Engineer: The target is a thioredoxin family protein: MELKVLYIDGCPNSASLIAKVRRIITDREDVSFEAVLVDDNNLARIANFHGSPTLLVNGRDPFWSGELSSYTEGLACRVFLDHQGKPIATPSDADLKRIIIARTD

The starting minibinder is: SRRERVEFMRELLEELEREPDGRVDLEAIARRDPELLDEAIAALEEHGISREDLSSSDEKVRILAFRTFRNIVYALYGVDERRLRQ

Modelled complex:
């Protein structure tokens, strides 16, 4: 399993997501994780960036085009939604664990 | 009403898409729908971005805050529009 977090400087919710991911994958030797800084120099070459942070699981964003994401444009902080439709800064721990841990079941 | 709120958010998103300098007239929003403004600002601050960042003299800070605010309004619009159709 390959995890990537794409982020920009200035979005505090990105640091929160990175920390959550590191805690969830603690002691997981089968998971690679990389945090990738996005800026004006590399934005055009980065696939599937949907705002900061974007979590990619094996190159795909599990929150894109679903109830758990919002419209994202360019270099901006990403808005996630909880199951009640309320804007939240990061996906819930439960949703992240379901996506990351359940893939090893 | 929910219909009036959805129509206002649609108008607001169109204006935000045309804003070239990344500035938001928060007082205009407060006059039309003060509860919407309160919700949007609360969400912005939950993302770690202050309402003062929307008027920052640092262009990078201001544009990031503006785009994040626009994303928040878009998210709120999507939720209310779906509820209106049910």
């Amino acid at each position: 399993m390959e995890l990537k977090v794409l982020y920009i400087d200035g979005c505090p919710n990105s640091a929160s997501l990175i920390a959550k991911v590191r805690r969830i994958i603690t002691d997981r030797e089968d998971v690679s994780f990389e945090a990738v800084l996005v800026d004006d120099n590399n934005l055009a070459r980065i696939a599937n960036f949907h705002g900061s942070p974007t979590l990619l699981v094996n190159g795909r964003d599990p929150f894109w085009s679903g109830e758990l994401s919002s419209y994202t444009e360019g270099l901006a902080c990403r808005v996630f939604l909880d199951h009640q439709g309320k804007p939240i800064a990061t996906p819930s721990d439960a949703d992240l664990k379901r996506i990351i841990i359940a893939r090893t079941d | 009403s929910r219909r009036e709120r959805v129509e206002f958010m649609r108008e607001l998103l169109e204006e935000l898409e045309r804003e070239p300098d990344g500035r938001v007239d928060l007082e205009a929003i407060a006059r039309r729908d003060p509860e919407l403004l309160d919700e949007a600002i609360a969400a912005l601050e939950e993302h770690g971005i202050s309402r003062e960042d929307l008027s920052s003299s640092d262009e990078k800070v201001r544009i990031l805050a503006f785009r994040t605010f626009r994303n928040i309004v878009y998210a709120l619009y999507g939720v209310d529009e779906r509820r209106l159709r049910q």

Analyst: All structures and binding effects here are computed predictions, not experimental measurements.

Engineer: What does Arg67Gly do? The binder's arginine hydrogen-bonds to the backbone of target Leu75 and rests against Ala76.

Analyst: It is predicted to impair binding. Glycine only grazes Ala76, and its flexibility may also loosen the binder's fifth helix.

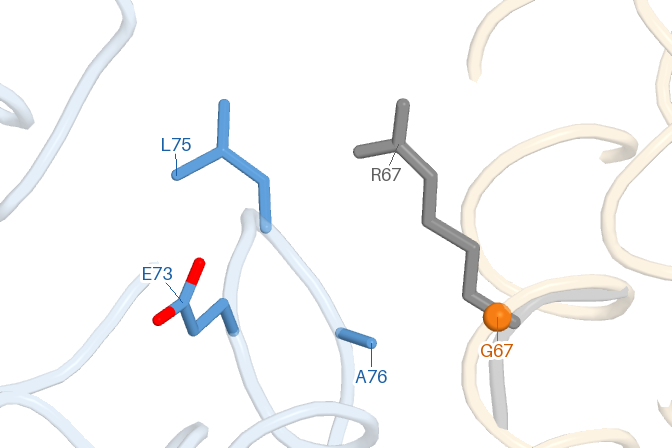
Arg67Gly near target Glu73, Leu75 and Ala76, with the old side chain gray, the new orange and target residues blue. Here and below, any dashes link polar atoms that lie close in one sampled model; some don't hold up in repeat predictions, and the text doesn't count them.

Engineer: And Leu64Ala + Leu76Ile? In that helix, Leu64 nestles among target Gly10, Cys11, Ala76 and Cys77, while Leu76 meets target Pro87.

Analyst: This mutant is a far poorer predicted binder, with no reliable placement on the target. Alanine probably leaves Leu64's space underfilled, though either swap could be responsible.

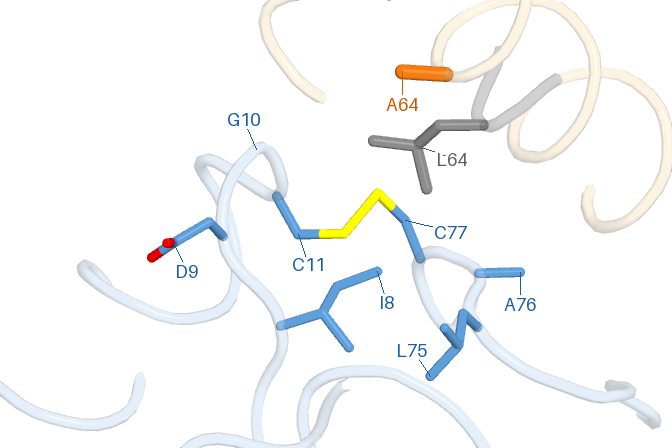
Leu64Ala beside target Gly10, Cys11, Ala76 and Cys77.

Engineer: Leu64Phe + Arg83Ser changes the same leucine, plus an arginine that hydrogen-bonds to the backbone of target Gln84.

Analyst: The pair is predicted to impair binding severely, and no dependable bound arrangement emerges. The ring may be too bulky, or serine too short to reach Gln84.

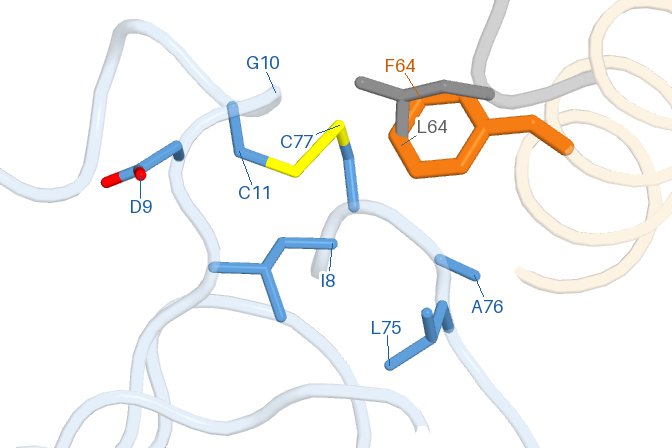
Leu64Phe beside target Gly10, Cys11, Ala76 and Cys77.

Engineer: What about His47Leu, in the third helix? Histidine hydrogen-bonds to the backbone of target Arg78 and touches Val79 and Ala89.

Analyst: It is a better predicted binder and becomes the parent for subsequent swaps. Leucine lies against target Val79. Binder Glu46 gains contact with target Ile88, and binder Tyr74 with target Ser70, although binder Arg67 loses its hydrogen bond. This nonpolar patch seems to suit a hydrophobic side chain more than a polar ring.

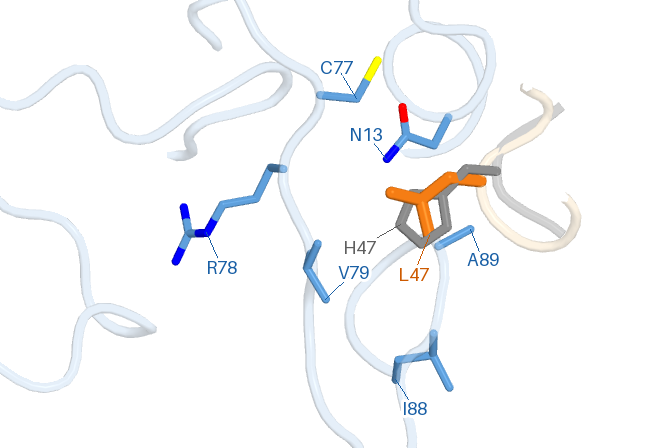
His47Leu with target Arg78, Val79, Ile88 and Ala89.

Engineer: How does Leu47Met + Tyr74Asn compare? Leu47 touches target Val79, while Tyr74, in the fifth helix, contacts target Ser70 and Tyr71 and hydrogen-bonds to Ser69's backbone.

Analyst: Predicted binding is about the same, so the parent stays. Methionine spans target Val79 and Ala89, asparagine skims target Ser70 and Thr72, and binder Arg67 recovers its hydrogen bond. Gains and losses may cancel.

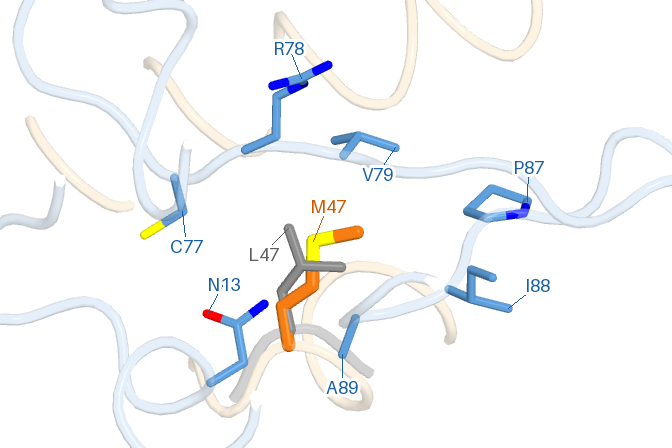
Leu47Met with target Val79 and Ala89.

Engineer: And Leu64His + Arg70Glu? Leu64 sits by target Cys11 and Cys77, while Arg70, on the same helix, just brushes target Glu73.

Analyst: That makes a much poorer predicted binder. Histidine hydrogen-bonds to the backbone of target Gly10, and glutamate finds no lasting partner. Binder Leu47 shifts from target Val79 to Asn13 and Ala89, and binder Glu46 and Ile49 lose their packing. One polar bond may be inadequate compensation for leucine's fit, though the charge reversal could contribute.

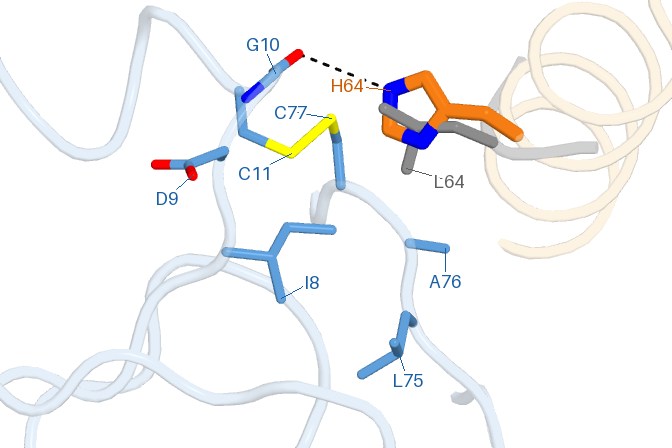
Leu64His beside target Gly10, Cys11 and Cys77.

Engineer: What of Glu46Ile + Ile72Asn? Glu46 leans on target Ile88, and Ile72, in the fifth helix, on target Val79.

Analyst: Together they are predicted to impair binding greatly. Ile46 makes only glancing contacts. Asn72 still touches target Val79 and hydrogen-bonds to its backbone and Cys77's, but binder Asn71 loses its own bond to Cys77. The new amide may compete with its neighbor, although neither swap is isolated.

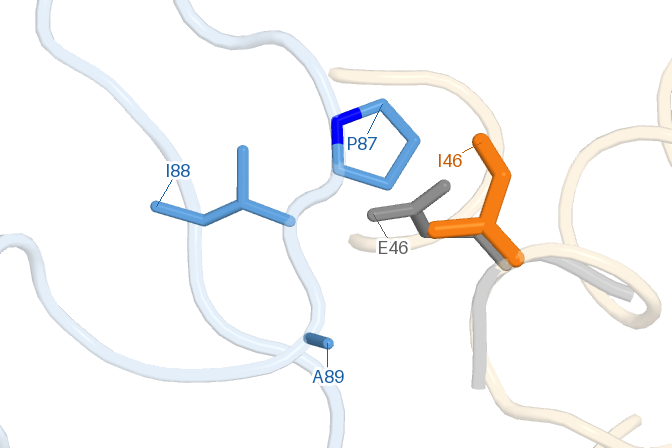
Glu46Ile near target Pro87, Ile88 and Ala89.

Engineer: Leu47Asn alone replaces the leucine lying on target Val79.

Analyst: The mutant is a far poorer predicted binder. Asparagine moves against target Cys77. Binder Ile49 loses Cys77 and binder Leu64 loses target Cys11, despite a new hydrogen bond from binder Glu46's backbone to target Asn13. Since asparagine is near leucine in size, polarity is the likely problem.

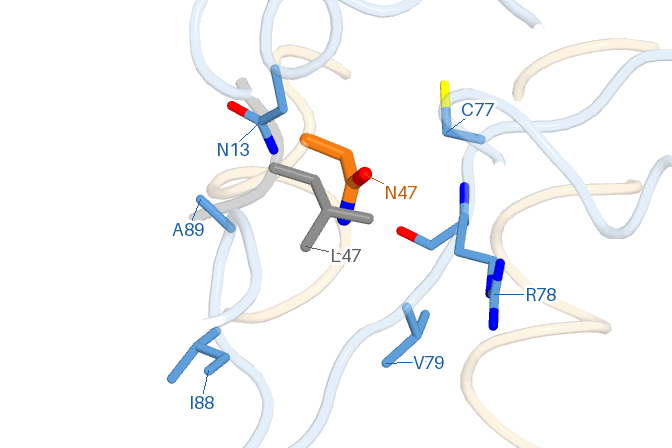
Leu47Asn with target Asn13, Cys77 and Val79.

Engineer: And Glu46Asp + Arg70Tyr? The glutamate contacts target Ile88, and the arginine hardly reaches target Glu73.

Analyst: Predicted binding is essentially unchanged. Aspartate grazes target Ala89, tyrosine grazes target Ser70, and binder Leu47 trades target Val79 for Ala89. Both swapped positions appear peripheral.

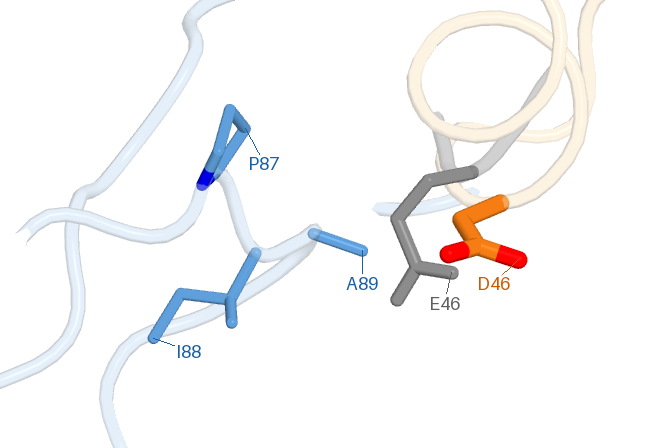
Glu46Asp near target Ile88 and Ala89.

Engineer: Gly48Phe changes a loop residue that lightly touches target Pro12. What follows?

Analyst: It is a comparable predicted binder. The ring settles on Pro12, and binder Leu47 adds target Arg78 and Ala89. Why the extra contacts bring no gain is unclear.

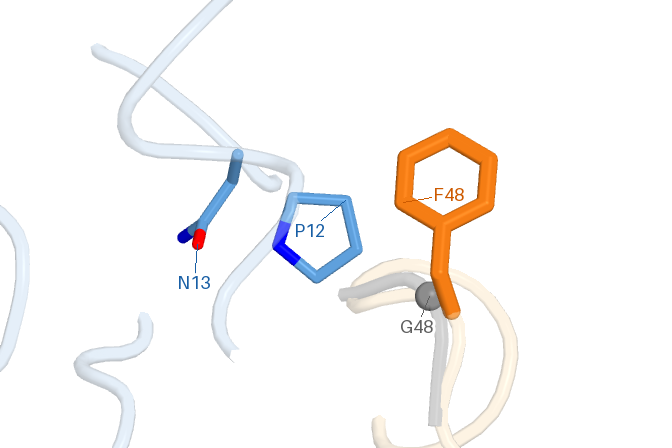
Gly48Phe beside target Pro12 and Asn13.

Engineer: What about Arg67Met + Ile72Met? Arg67 now skims target Gly74, Leu75 and Ala76, while Ile72 rests on target Val79.

Analyst: They are predicted to impair binding sharply. Met67 meets target Glu73, and Met72 covers target Val79 and Pro87. However, binder Leu47 slides off Val79 onto Ala89, binder Glu46 loses target Ile88, and binder Leu64 loses target Cys11. One or both methionines may disturb the surrounding fit.

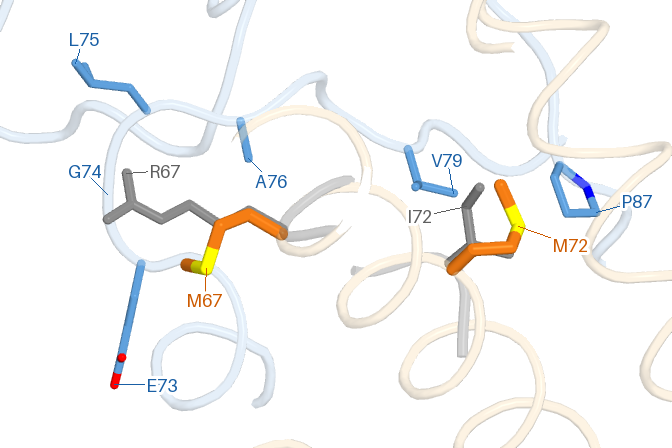
Arg67Met + Ile72Met with target Glu73, Ala76, Val79 and Pro87.

Engineer: Glu17Asp + Ile41Leu alters the first and third helices, at positions without consistent target contact.

Analyst: This pair is predicted to improve binding, and joins His47Leu in the new parent. Neither new residue steadily touches the target, so contacts do not explain the gain. An effect on the binder's own fold is possible.

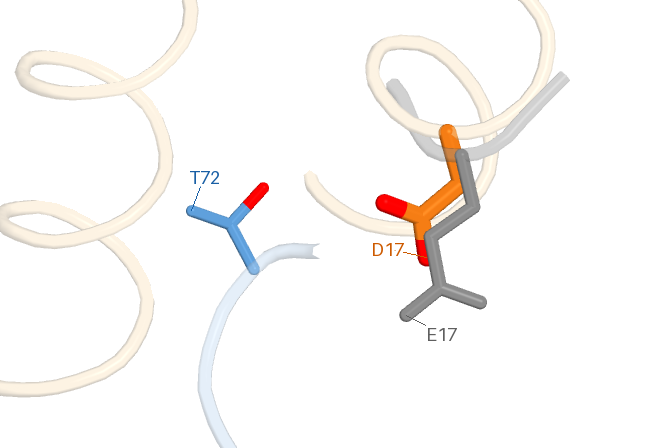
Glu17Asp with target Thr72.

Engineer: And Arg70Gln? In this parent, the arginine has no regular target partner.

Analyst: Predicted binding holds level, and the parent is kept. Glutamine merely brushes target Thr72, suggesting again that this position contributes little.

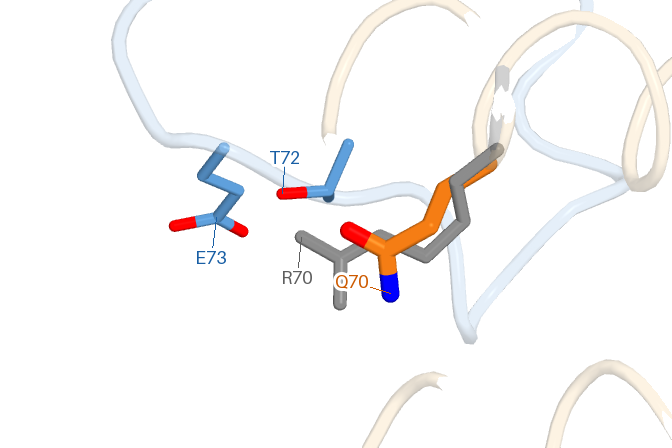
Arg70Gln near target Thr72 and Glu73.

Engineer: How about Leu47Trp + Thr68Trp? Leu47 now touches target Val79 and Ala89. Thr68, in the fifth helix, sits against target Cys77 and hydrogen-bonds to its backbone.

Analyst: The result is a much poorer predicted binder whose position on the target is uncertain. Two large rings probably overcrowd the interface, and threonine's hydroxyl is gone too.

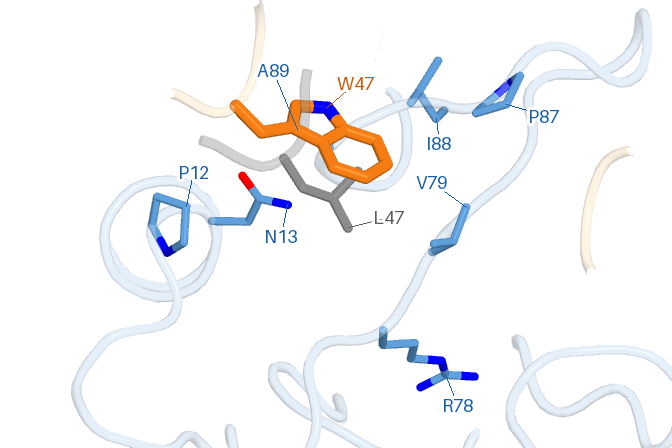
Leu47Trp with target Arg78, Val79 and Ala89.

Engineer: Ile49Ala + Leu76Phe changes the loop residue on target Cys77 and the leucine on target Pro87.

Analyst: That combination is predicted to impair binding heavily. Phenylalanine keeps Pro87, but alanine has no sustained contact. Uncovering Cys77 is a plausible cause, though the larger ring may also cost something.

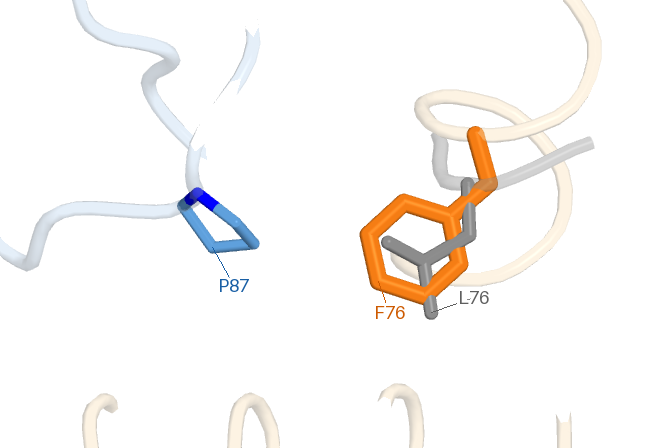
Leu76Phe beside target Pro87.

Engineer: What does Leu47Met + Tyr74Asn do in the current parent? Here Leu47 contacts target Val79 and Ala89, and Tyr74 contacts target Ser70.

Analyst: This time it gives a poorer predicted binder. Methionine adds target Pro87 and Ile88, while asparagine touches target Ser69 and hydrogen-bonds to its backbone. These contacts offer no clear explanation, but the pair's effect seems to depend on the rest of the binder.

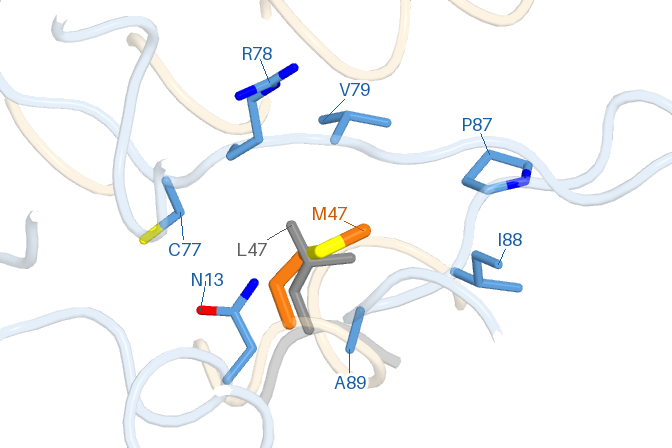
Leu47Met with target Val79, Pro87, Ile88 and Ala89.

Engineer: And Ile72Leu by itself, where isoleucine meets target Val79?

Analyst: It is predicted to impair binding severely. Leucine keeps Val79 and adds target Pro87, and binder Leu47 and Ile49 gain contacts. Yet binder Asn71 loses its hydrogen bond to target Cys77, and binder Ala43 and Glu46 leave Pro87 and Ile88. Isoleucine's branching close to the backbone may set the spacing these contacts need.

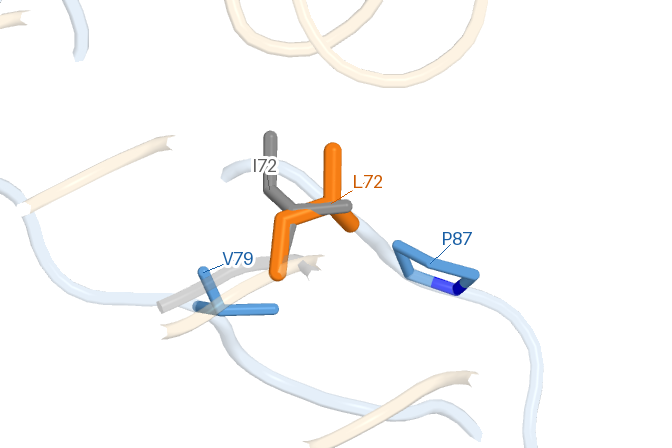
Ile72Leu beside target Val79 and Pro87.

Engineer: What of Glu46Arg + Ile49Val? The old residues rest on target Ile88 and Cys77, respectively.

Analyst: The mutant is a poorer predicted binder. Arginine hydrogen-bonds to the backbone of target Pro87 but lies against the positively charged Lys86, while valine scarcely reaches Cys77. Charge repulsion, thinner packing or both may be responsible.

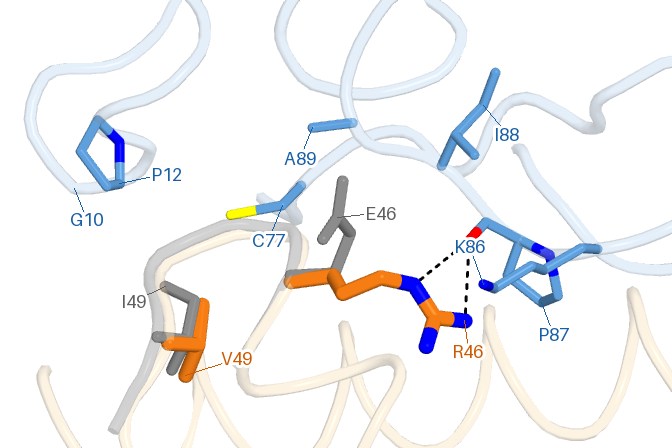
Glu46Arg + Ile49Val with target Cys77, Lys86, Pro87 and Ile88.

Engineer: Thr68Tyr replaces the threonine that touches target Cys77 and hydrogen-bonds to its backbone. How does it fare?

Analyst: It is a far poorer predicted binder. Tyrosine spreads across target Pro12, Cys77 and Val79, but the hydrogen bond disappears. Binder Leu47 gains contacts while binder Glu46 and Ile49 lose their packing. The ring probably carries its hydroxyl too far out to stand in for threonine's.

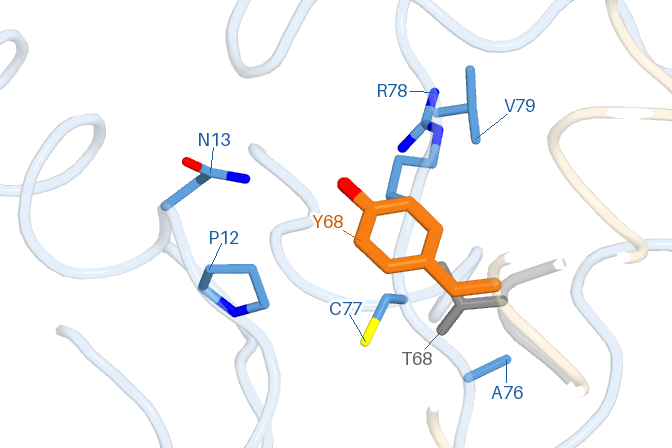
Thr68Tyr among target Pro12, Cys77 and Val79.

Engineer: Which design is best overall?

Analyst: Glu17Asp + Ile41Leu + His47Leu, a far better predicted binder than the start, with a confidently modelled interface: SRRERVEFMRELLEELDREPDGRVDLEAIARRDPELLDEALAALEELGISREDLSSSDEKVRILAFRTFRNIVYALYGVDERRLRQ

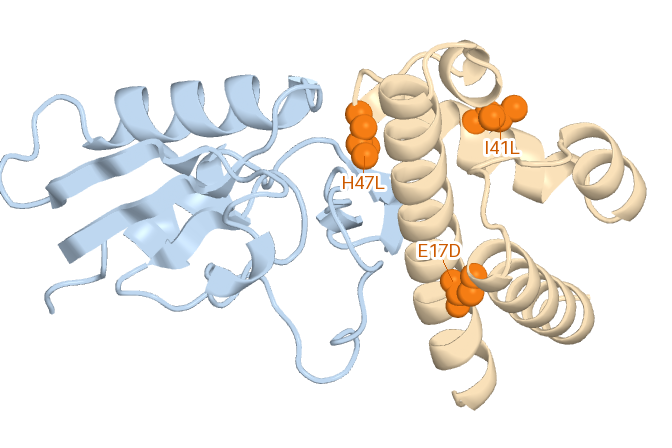
The final complex, with the target pale blue, the binder pale orange and the side chains of Glu17Asp + Ile41Leu + His47Leu as orange spheres.

Engineer: So what does this target want from a binder?

Analyst: The predictions favor closely fitted aliphatic side chains surrounding hydrogen bonds to the backbone of target Cys77. Small polar Thr68 and Asn71 on the binder supply those bonds. Binder Leu47 and Ile72 cover target Val79, with hydrophobicity apparently important at 47 and exact shape at 72. Binder Ile49 and Leu64 enclose Cys77 and look worth keeping, though that evidence comes from paired swaps.

Further out, binder Ala43 and Leu76 contact target Pro87, and binder Arg83 hydrogen-bonds to target Gln84. Binder positions 48 and 70 tolerate some change, while Asp17 and Leu41 are favored as a pair without steady target contact.

On the binder, the predictions argue against polar residues at 47, large rings at 68, glycine at 67, even leucine at 72, and possibly a shorter side chain at 49 or positive charge at 46. They favor preserving the fit around target Cys77 and Val79 over simply adding contacts.